Mutations in a minibinder against a carrier domain-containing protein

Target, a carrier domain-containing protein (possibly a single domain of it): MRDEVRAFVLAQLQDMNYDVEGVDDQTTLGPAGVDLESLALADLSVRVEDRFGVRFSDDESEQLALMTVGEFTAEVAGRVAQQV

Starting binder: SSEELLEEFEEFLEKIKNSKFFKEGKEEIKKIADIFSNPTARAILKGLRQFLRGKSEEEIEKVLDRFEEELGDLFSEEVLKELREDILEKARNR

This is the structural model for those sequences.
């Protein structure tokens, strides 16, 4: 599950025209890493919500902006595991 | 300043209008009774709420006026009213 989530996230970032070369689990989503602006994070969040059947609240969105790719991936995978 | 805020928001609006999710999904927003099931509507509203995080009530009012002018016809009057009330209420309570 984590590998599937990671692959999907990287594919979406690339689809949104972000450079994914060199991105790993320690790469932050914020300015020091991928540098997702607020709209891009919202777009990614919605794509993940629909692909994996999860939902992020407004309070959770602030936490997502502070995560690394690895942390985001683990959070999504953990929520998917909780569904079943 | 007020001018800098609105210039920043104009860039935000242009990014929405040029995005793949908006170009592909905007026609469906008007046709769906439950806009929160619509991914384009969710992305727009999530982005707007994040843009407004930490702004004053006065700043929020200015941004929401501009949002409604540019993209307001995508949403029902009821949705726009509830959105404004919720965002302003949360700003008062922080």
């Amino acid at each position: 599950m984590r590998d599937e989530v990671r692959a999907f996230v990287l594919a979406q970032l690339q689809d949104m025209n972000y450079d994914v070369e060199g991105v790993d689990d320690q790469t932050t989503l914020g300015p020091a890493g991928v540098d997702l602006e607020s709209l891009a994070l919202a777009d990614l969040s919605v794509r993940v919500e629909d692909r994996f059947g999860v939902r992020f609240s407004d309070d959770e969105s602030e936490q997502l902006a502070l995560m690394t790719v690895g942390e985001f991936t683990a959070e999504v995978a953990g929520r998917v595991a909780q569904q079943v | 300043s007020s001018e800098e805020l609105l210039e920043e928001f104009e860039e935000f609006l242009e990014k929405i209008k040029n995005s793949k999710f908006f170009k592909e999904g905007k026609e469906e927003i008007k046709k769906i009774a439950d806009i929160f099931s619509n991914p384009t509507a969710r992305a727009i509203l999530k982005g707007l709420r994040q843009f407004l995080r930490g702004k004053s009530e006065e700043e929020i009012e200015k941004v929401l006026d501009r949002f409604e002018e540019e993209l307001g016809d995508l949403f029902s009057e009821e949705v726009l009213k509830e959105l404004r009330e919720d965002i302003l209420e949360k700003a008062r309570n922080r």

All structures and effects on binding were computed, and none was measured.

1. Mutations I16W and Q50H were predicted to weaken binding relative to the starting sequence, which remained the working design. Trp16, in binder helix 1, lay against target Leu39 as isoleucine had, while position 50 in helix 3 moved from target Ser38 to Asp58 and Ser61. Binder Phe21 shifted from target Leu39 to Arg47, possibly crowded by the tryptophan, and binder Arg49 lost its salt bridge to target Asp58.

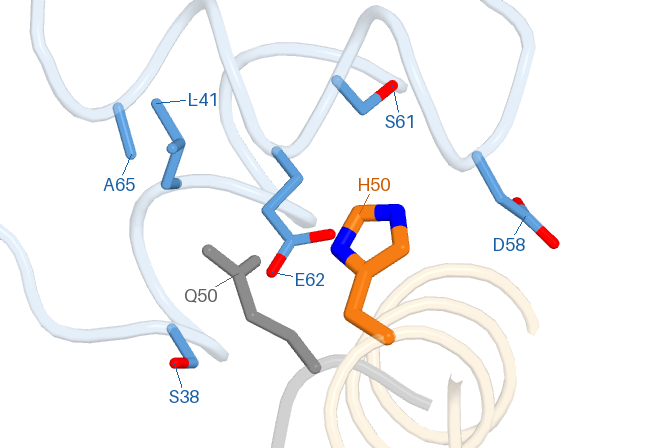
Q50H is shown with the old side chain in gray, the new one in orange, and target residues including Ser38, Asp58 and Ser61 in blue. Only one of the repeated predictions is pictured each time, with dashes for its possible hydrogen bonds; the discussion ignores those that don't recur across predictions.

2. Following A43T, predicted binding was enhanced. In binder helix 3, alanine had only grazed the target, whereas threonine rested against target Ala42 and Asp43. The slightly larger side chain probably filled spare room while remaining polar enough to sit beside an aspartate. This became the working design.

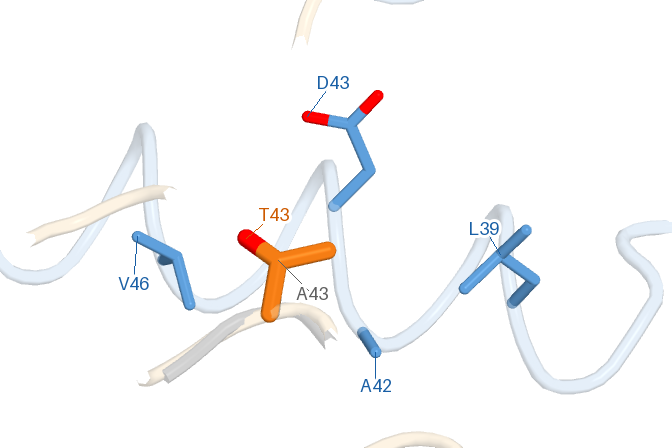
A43T is shown with target Leu39, Ala42, Asp43 and Val46.

3. For K15D with L83I, the prediction was essentially no change in affinity, and neither was kept. Binder Lys15 had formed a salt bridge with target Glu37, and aspartate put a like charge there instead. Position 83, in helix 5, made no lasting target contact in either form. The tolerated charge reversal suggested that this bridge contributed little.

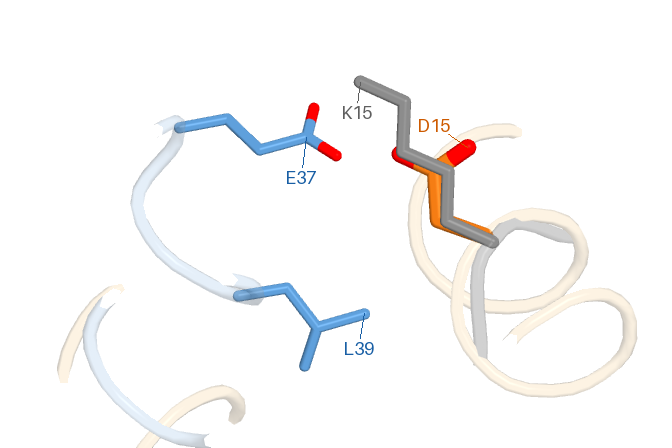
K15D is shown with target Glu37 and Leu39.

4. Carrying I32V and F36D, the binder was modelled to bind better, and both loop mutations joined the working design. Phe36 had scarcely reached target Arg55, but Asp36 engaged it through a salt bridge and a backbone hydrogen bond. Position 32 stayed off the interface. The new charge pair was the likelier cause, although neither mutation was tested alone.

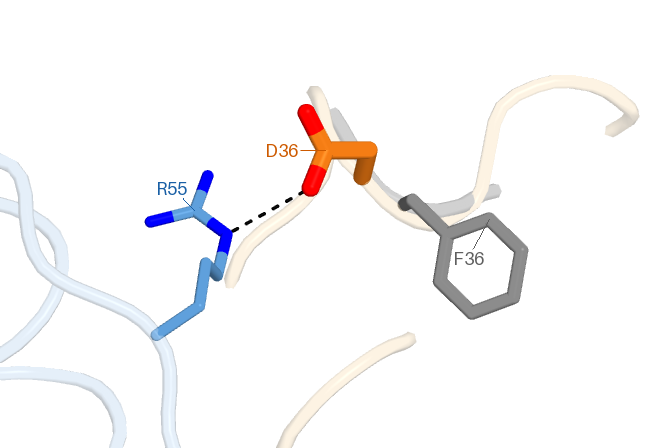
F36D is shown with target Arg55.

5. With T43V and K46L, the computed strength of binding shrank, and the pair was dropped. Binder Val43 kept threonine's contacts and added target Val46. In helix 3, Lys46 had touched target Val46, paired with Glu49 and hydrogen-bonded to the Phe56 backbone, whereas leucine met only target Ala42. Nonpolar packing apparently could not replace the lysine's polar bonds.

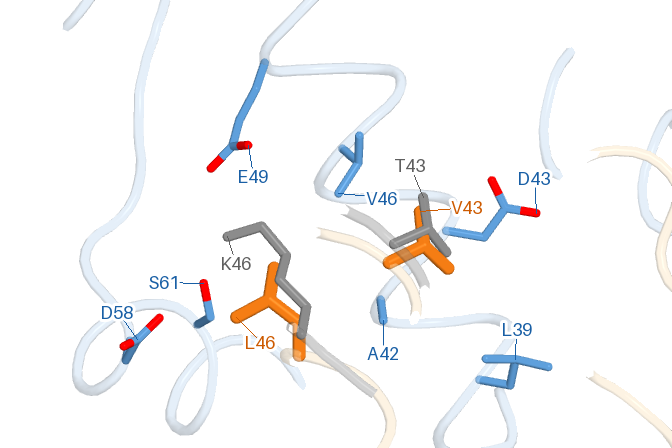
K46L and T43V are shown with target Ala42, Asp43, Val46 and Glu49.

6. For the K15Y and F21S design, predicted binding deteriorated sharply, so the working design stood. Tyr15 exchanged the bridge to target Glu37 for contact with Leu39. In binder helix 2, Phe21 had covered target Leu39 and Asp43, and serine held neither. Since position 15 had tolerated aspartate, losing the phenyl ring was probably the main cost.

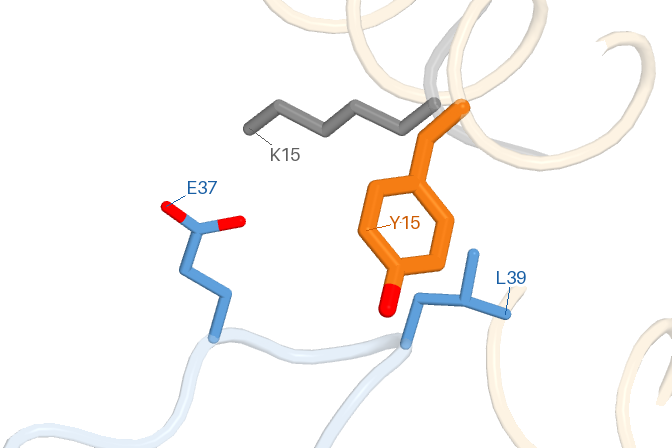
K15Y is shown with target Glu37 and Leu39.

7. R49Y was predicted to leave the binder about as potent as the working design and was not adopted. Arg49, in binder helix 3, had formed a salt bridge with target Asp58, and tyrosine leaned against that residue instead. A positive charge here seemed dispensable in this setting.

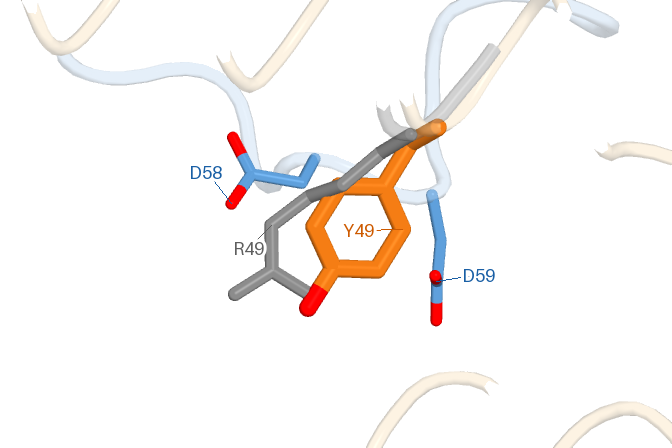
R49Y is shown with target Asp58 and Asp59.

8. Following F21Y and D36R, modelled binding was reduced, and both were discarded. Binder Tyr21 retained contact with target Asp43 but lost Leu39. Arg36 gave up aspartate's salt bridge and backbone hydrogen bond to target Arg55, now a like charge that it hardly reached. Either the more polar ring or the charge reversal could have been responsible.

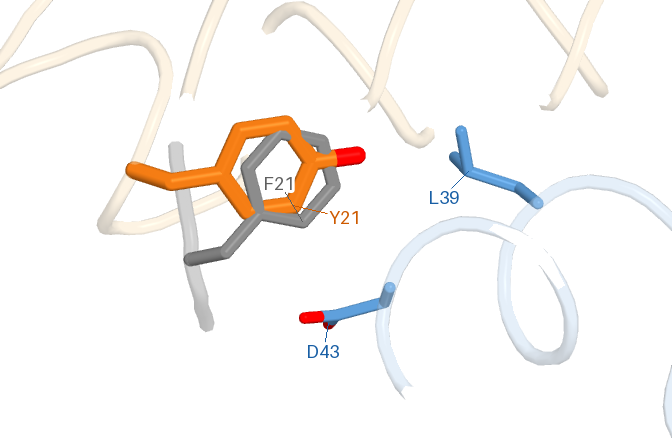
F21Y is shown with target Leu39 and Asp43.

9. For T43Y with K46I, the predicted outcome was a loss of affinity, and neither was retained. Binder Tyr43 extended onto target Leu39, while binder Phe21 lost its hold there. Ile46, like leucine before it, touched only target Ala42 and could not bond to Glu49 or the Phe56 backbone. This again suggested a need for a charged hydrogen-bond donor, though position 43 had changed both times.

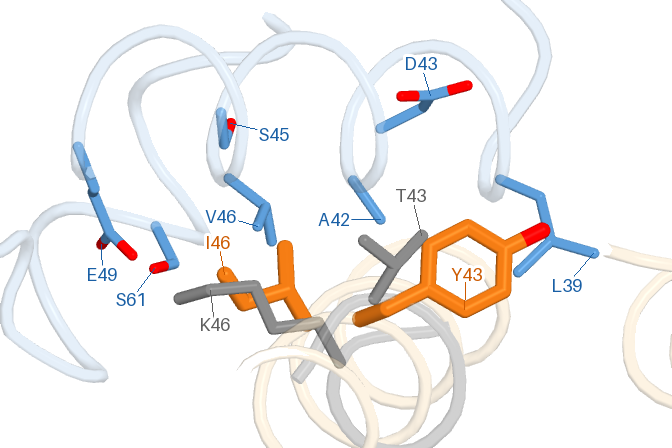
K46I and T43Y are shown with target Leu39, Ala42, Asp43 and Glu49.

10. Carrying R49I and R53E, the binder was expected to bind much like the working design, which stayed in place. Ile49 replaced the bridge to target Asp58 with simple packing. Binder loop residue Arg53 had bonded to target Glu62 and the Asp58 backbone, whereas glutamate brought a like charge near Glu62. The contacts did not explain why these losses were tolerated.

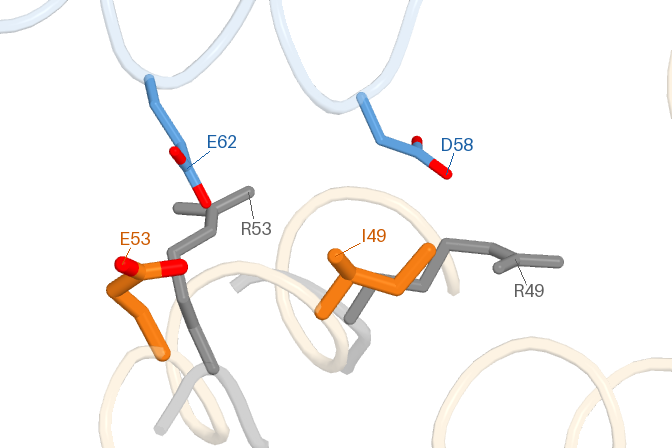
R53E and R49I are shown with target Asp58 and Glu62.

11. With E27K and Q50L, the predicted strength of binding grew, and both were carried forward. Binder Gln50 had only brushed target Ser38 and Ser61, but leucine settled among Ser38, Leu41, Ala42 and Glu62. Loop position 27 had no stable target contact before or after. The gain plausibly came from leucine covering a partly nonpolar patch, although E27K might also have suited the target's acidic surface.

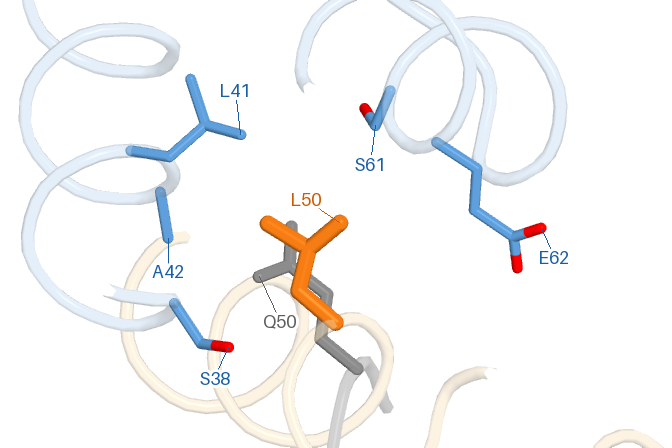
Q50L is shown with target Ser38, Leu41, Ala42, Ser61 and Glu62.

12. For the R42K design, computed binding deteriorated greatly, and the mutation was rejected. In binder helix 3, lysine preserved arginine's packing against target Val46 and its bridges to Glu49 and Asp50, though binder Asp36 lost its backbone hydrogen bond to target Arg55. These contacts hardly accounted for so large a loss. Arginine's longer reach and broad, flat charged group may have fitted the acidic pair better.

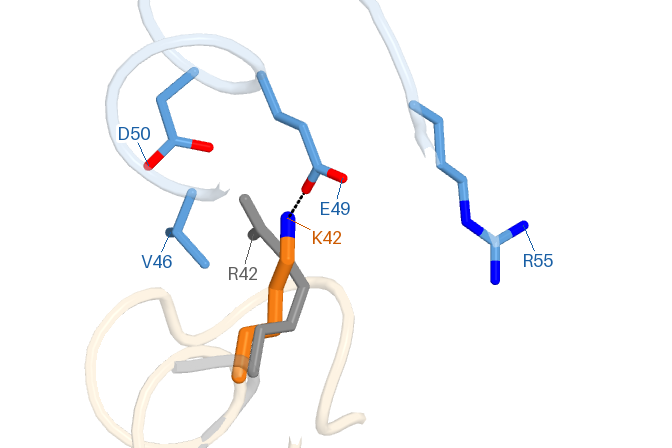
R42K is shown with target Val46, Glu49, Asp50 and Arg55.

13. R49I and K90V were predicted to make the binder less potent and were left behind. Ile49 again touched target Asp58 without a salt bridge. In binder helix 5, Lys90 had hovered near target Asp58 and Asp59, where valine made no sustained contact. Because R49I had been tolerated in design 10, the cost may have come from K90V or from removing both charges near these aspartates.

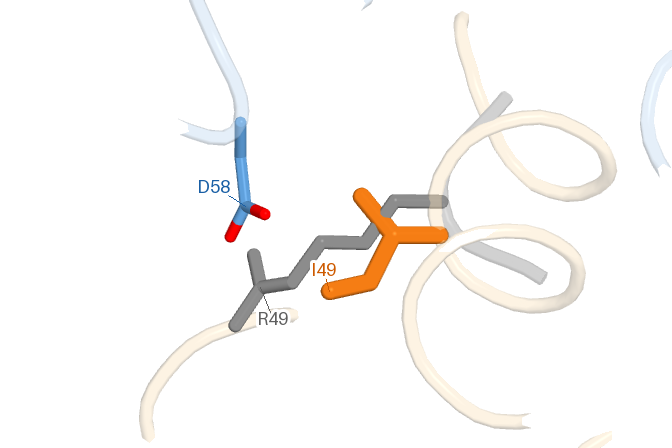
R49I is shown with target Asp58.

14. Following K46R, predicted binding was essentially unaltered, and lysine stayed. Arginine preserved the bonds to target Glu49, Ser61 and the Phe56 backbone, adding a hydrogen bond to Ser45 while losing contact with Val46. Either long, positive side chain appeared to serve this polar site.

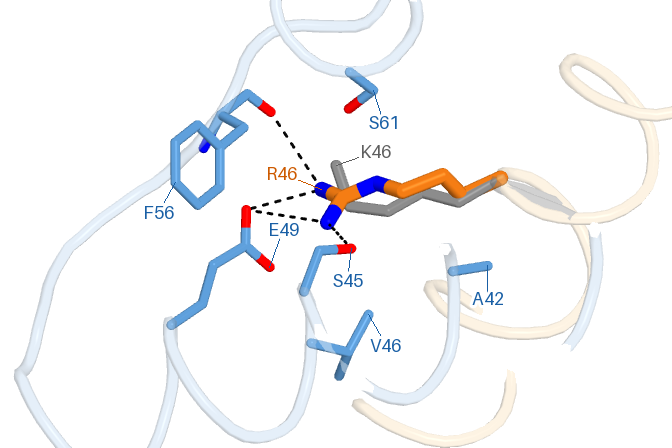
K46R is shown with target Ser45, Glu49, Phe56 and Ser61.

15. For I16E with K90R, the prediction was a large loss of affinity, and neither was kept. Binder Arg90 gained a salt bridge to target Asp59. Glu16 still lay against target Leu39, but placed a charge where isoleucine had offered hydrocarbon, and binder Phe21 lost contact with that leucine. Disruption of this hydrophobic cluster probably outweighed the new bridge.

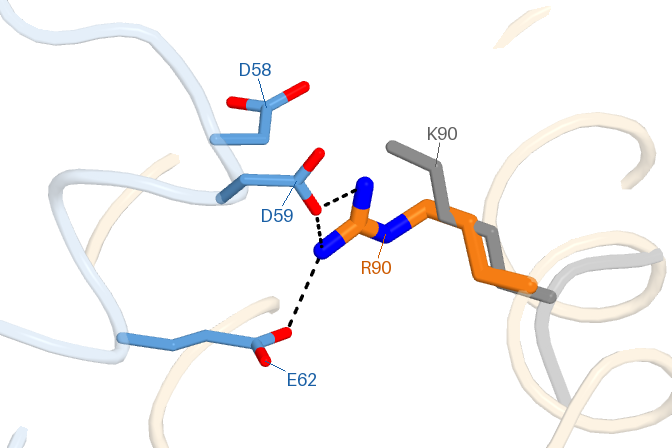
K90R is shown with target Asp58, Asp59 and Glu62.

16. Carrying K15F and D36Q, the binder was modelled to bind worse than the working design, which was retained. Phe15 touched target Glu37 without lysine's salt bridge, and Gln36 hydrogen-bonded to target Arg55 without aspartate's charge pairing. Given the earlier tolerance of K15D, the missing negative charge at binder position 36 seemed the likelier cause.

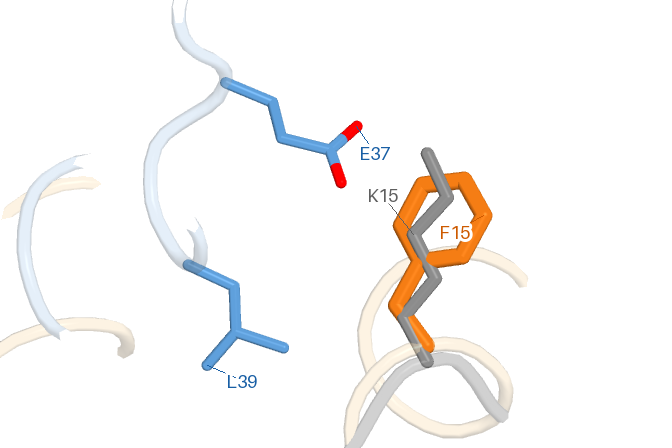
K15F is shown with target Glu37 and Leu39.

17. With R49L and R53I, the expected strength of binding fell, and the pair was set aside. Binder Leu49 and Ile53 still met target Asp58 and Glu62, respectively, but the Asp58 bridge vanished, as did binder Leu50's contact with Glu62. Hydrocarbons may have suited this acidic patch poorly, though charge loss alone was an incomplete explanation, since design 10 had tolerated losing both arginines.

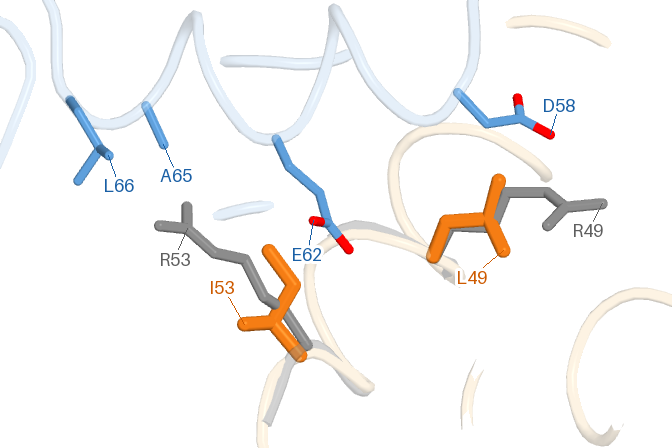
R53I and R49L are shown with target Asp58, Glu62, Ala65 and Leu66.

18. For the R42I and T43L design, predicted binding deteriorated severely, and neither mutation was adopted. Binder Leu43 added target Leu39 to threonine's contacts. Ile42, however, lost the bridges to target Glu49 and Asp50 and only skimmed Val46. In light of R42K, removing the arginine was probably the main cause.

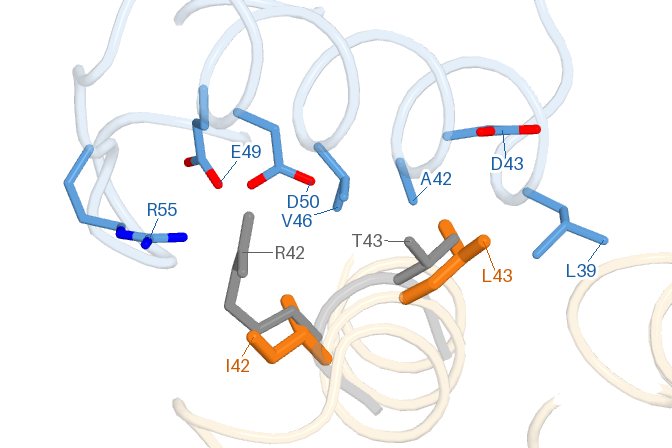
T43L and R42I are shown with target Leu39, Val46, Glu49 and Asp50.

Design 11 was the best overall, combining E27K, I32V, F36D, A43T and Q50L. It was predicted to bind far better than the starting binder, with a confidently modelled interface.

Final binder: SSEELLEEFEEFLEKIKNSKFFKEGKKEIKKVADIDSNPTARTILKGLRLFLRGKSEEEIEKVLDRFEEELGDLFSEEVLKELREDILEKARNR

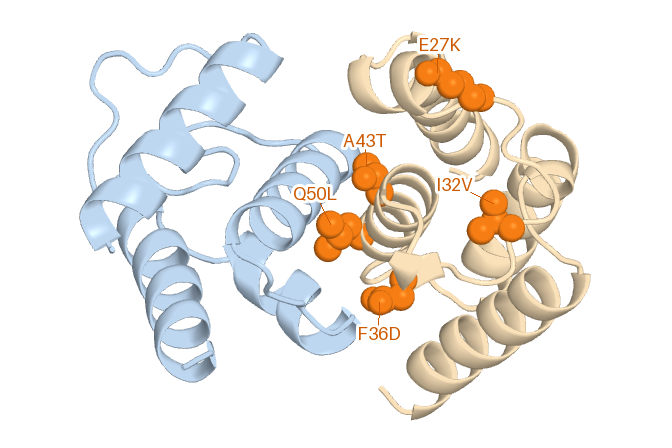
The final complex is shown with the target in pale blue, the binder in pale orange and the side chains that differ from the start as orange spheres.

The predictions favored a binder that met the target's acidic helix with long, positive side chains: arginine specifically at position 42 for target Glu49 and Asp50, and lysine or arginine at 46 for target Glu49 and the Phe56 backbone. Target Leu39 was best surrounded by hydrophobic residues, here binder Phe12, Ile16 and Phe21. Predicted gains came with a compact threonine at 43 against target Ala42 and Asp43, an aspartate at 36 facing target Arg55, and a leucine at 50 beside target Leu41, though only the threonine was tested alone.

The predictions disfavored replacing binder Arg42, even with lysine. They also went against paired mutations that included aliphatic residues at binder position 46, glutamate or tryptophan at 16, serine or tyrosine at 21, or loss of the acid at 36. The salt bridges from binder positions 15, 49 and 53 appeared more negotiable, but making 49 hydrophobic together with 53 or 90 lowered predicted affinity.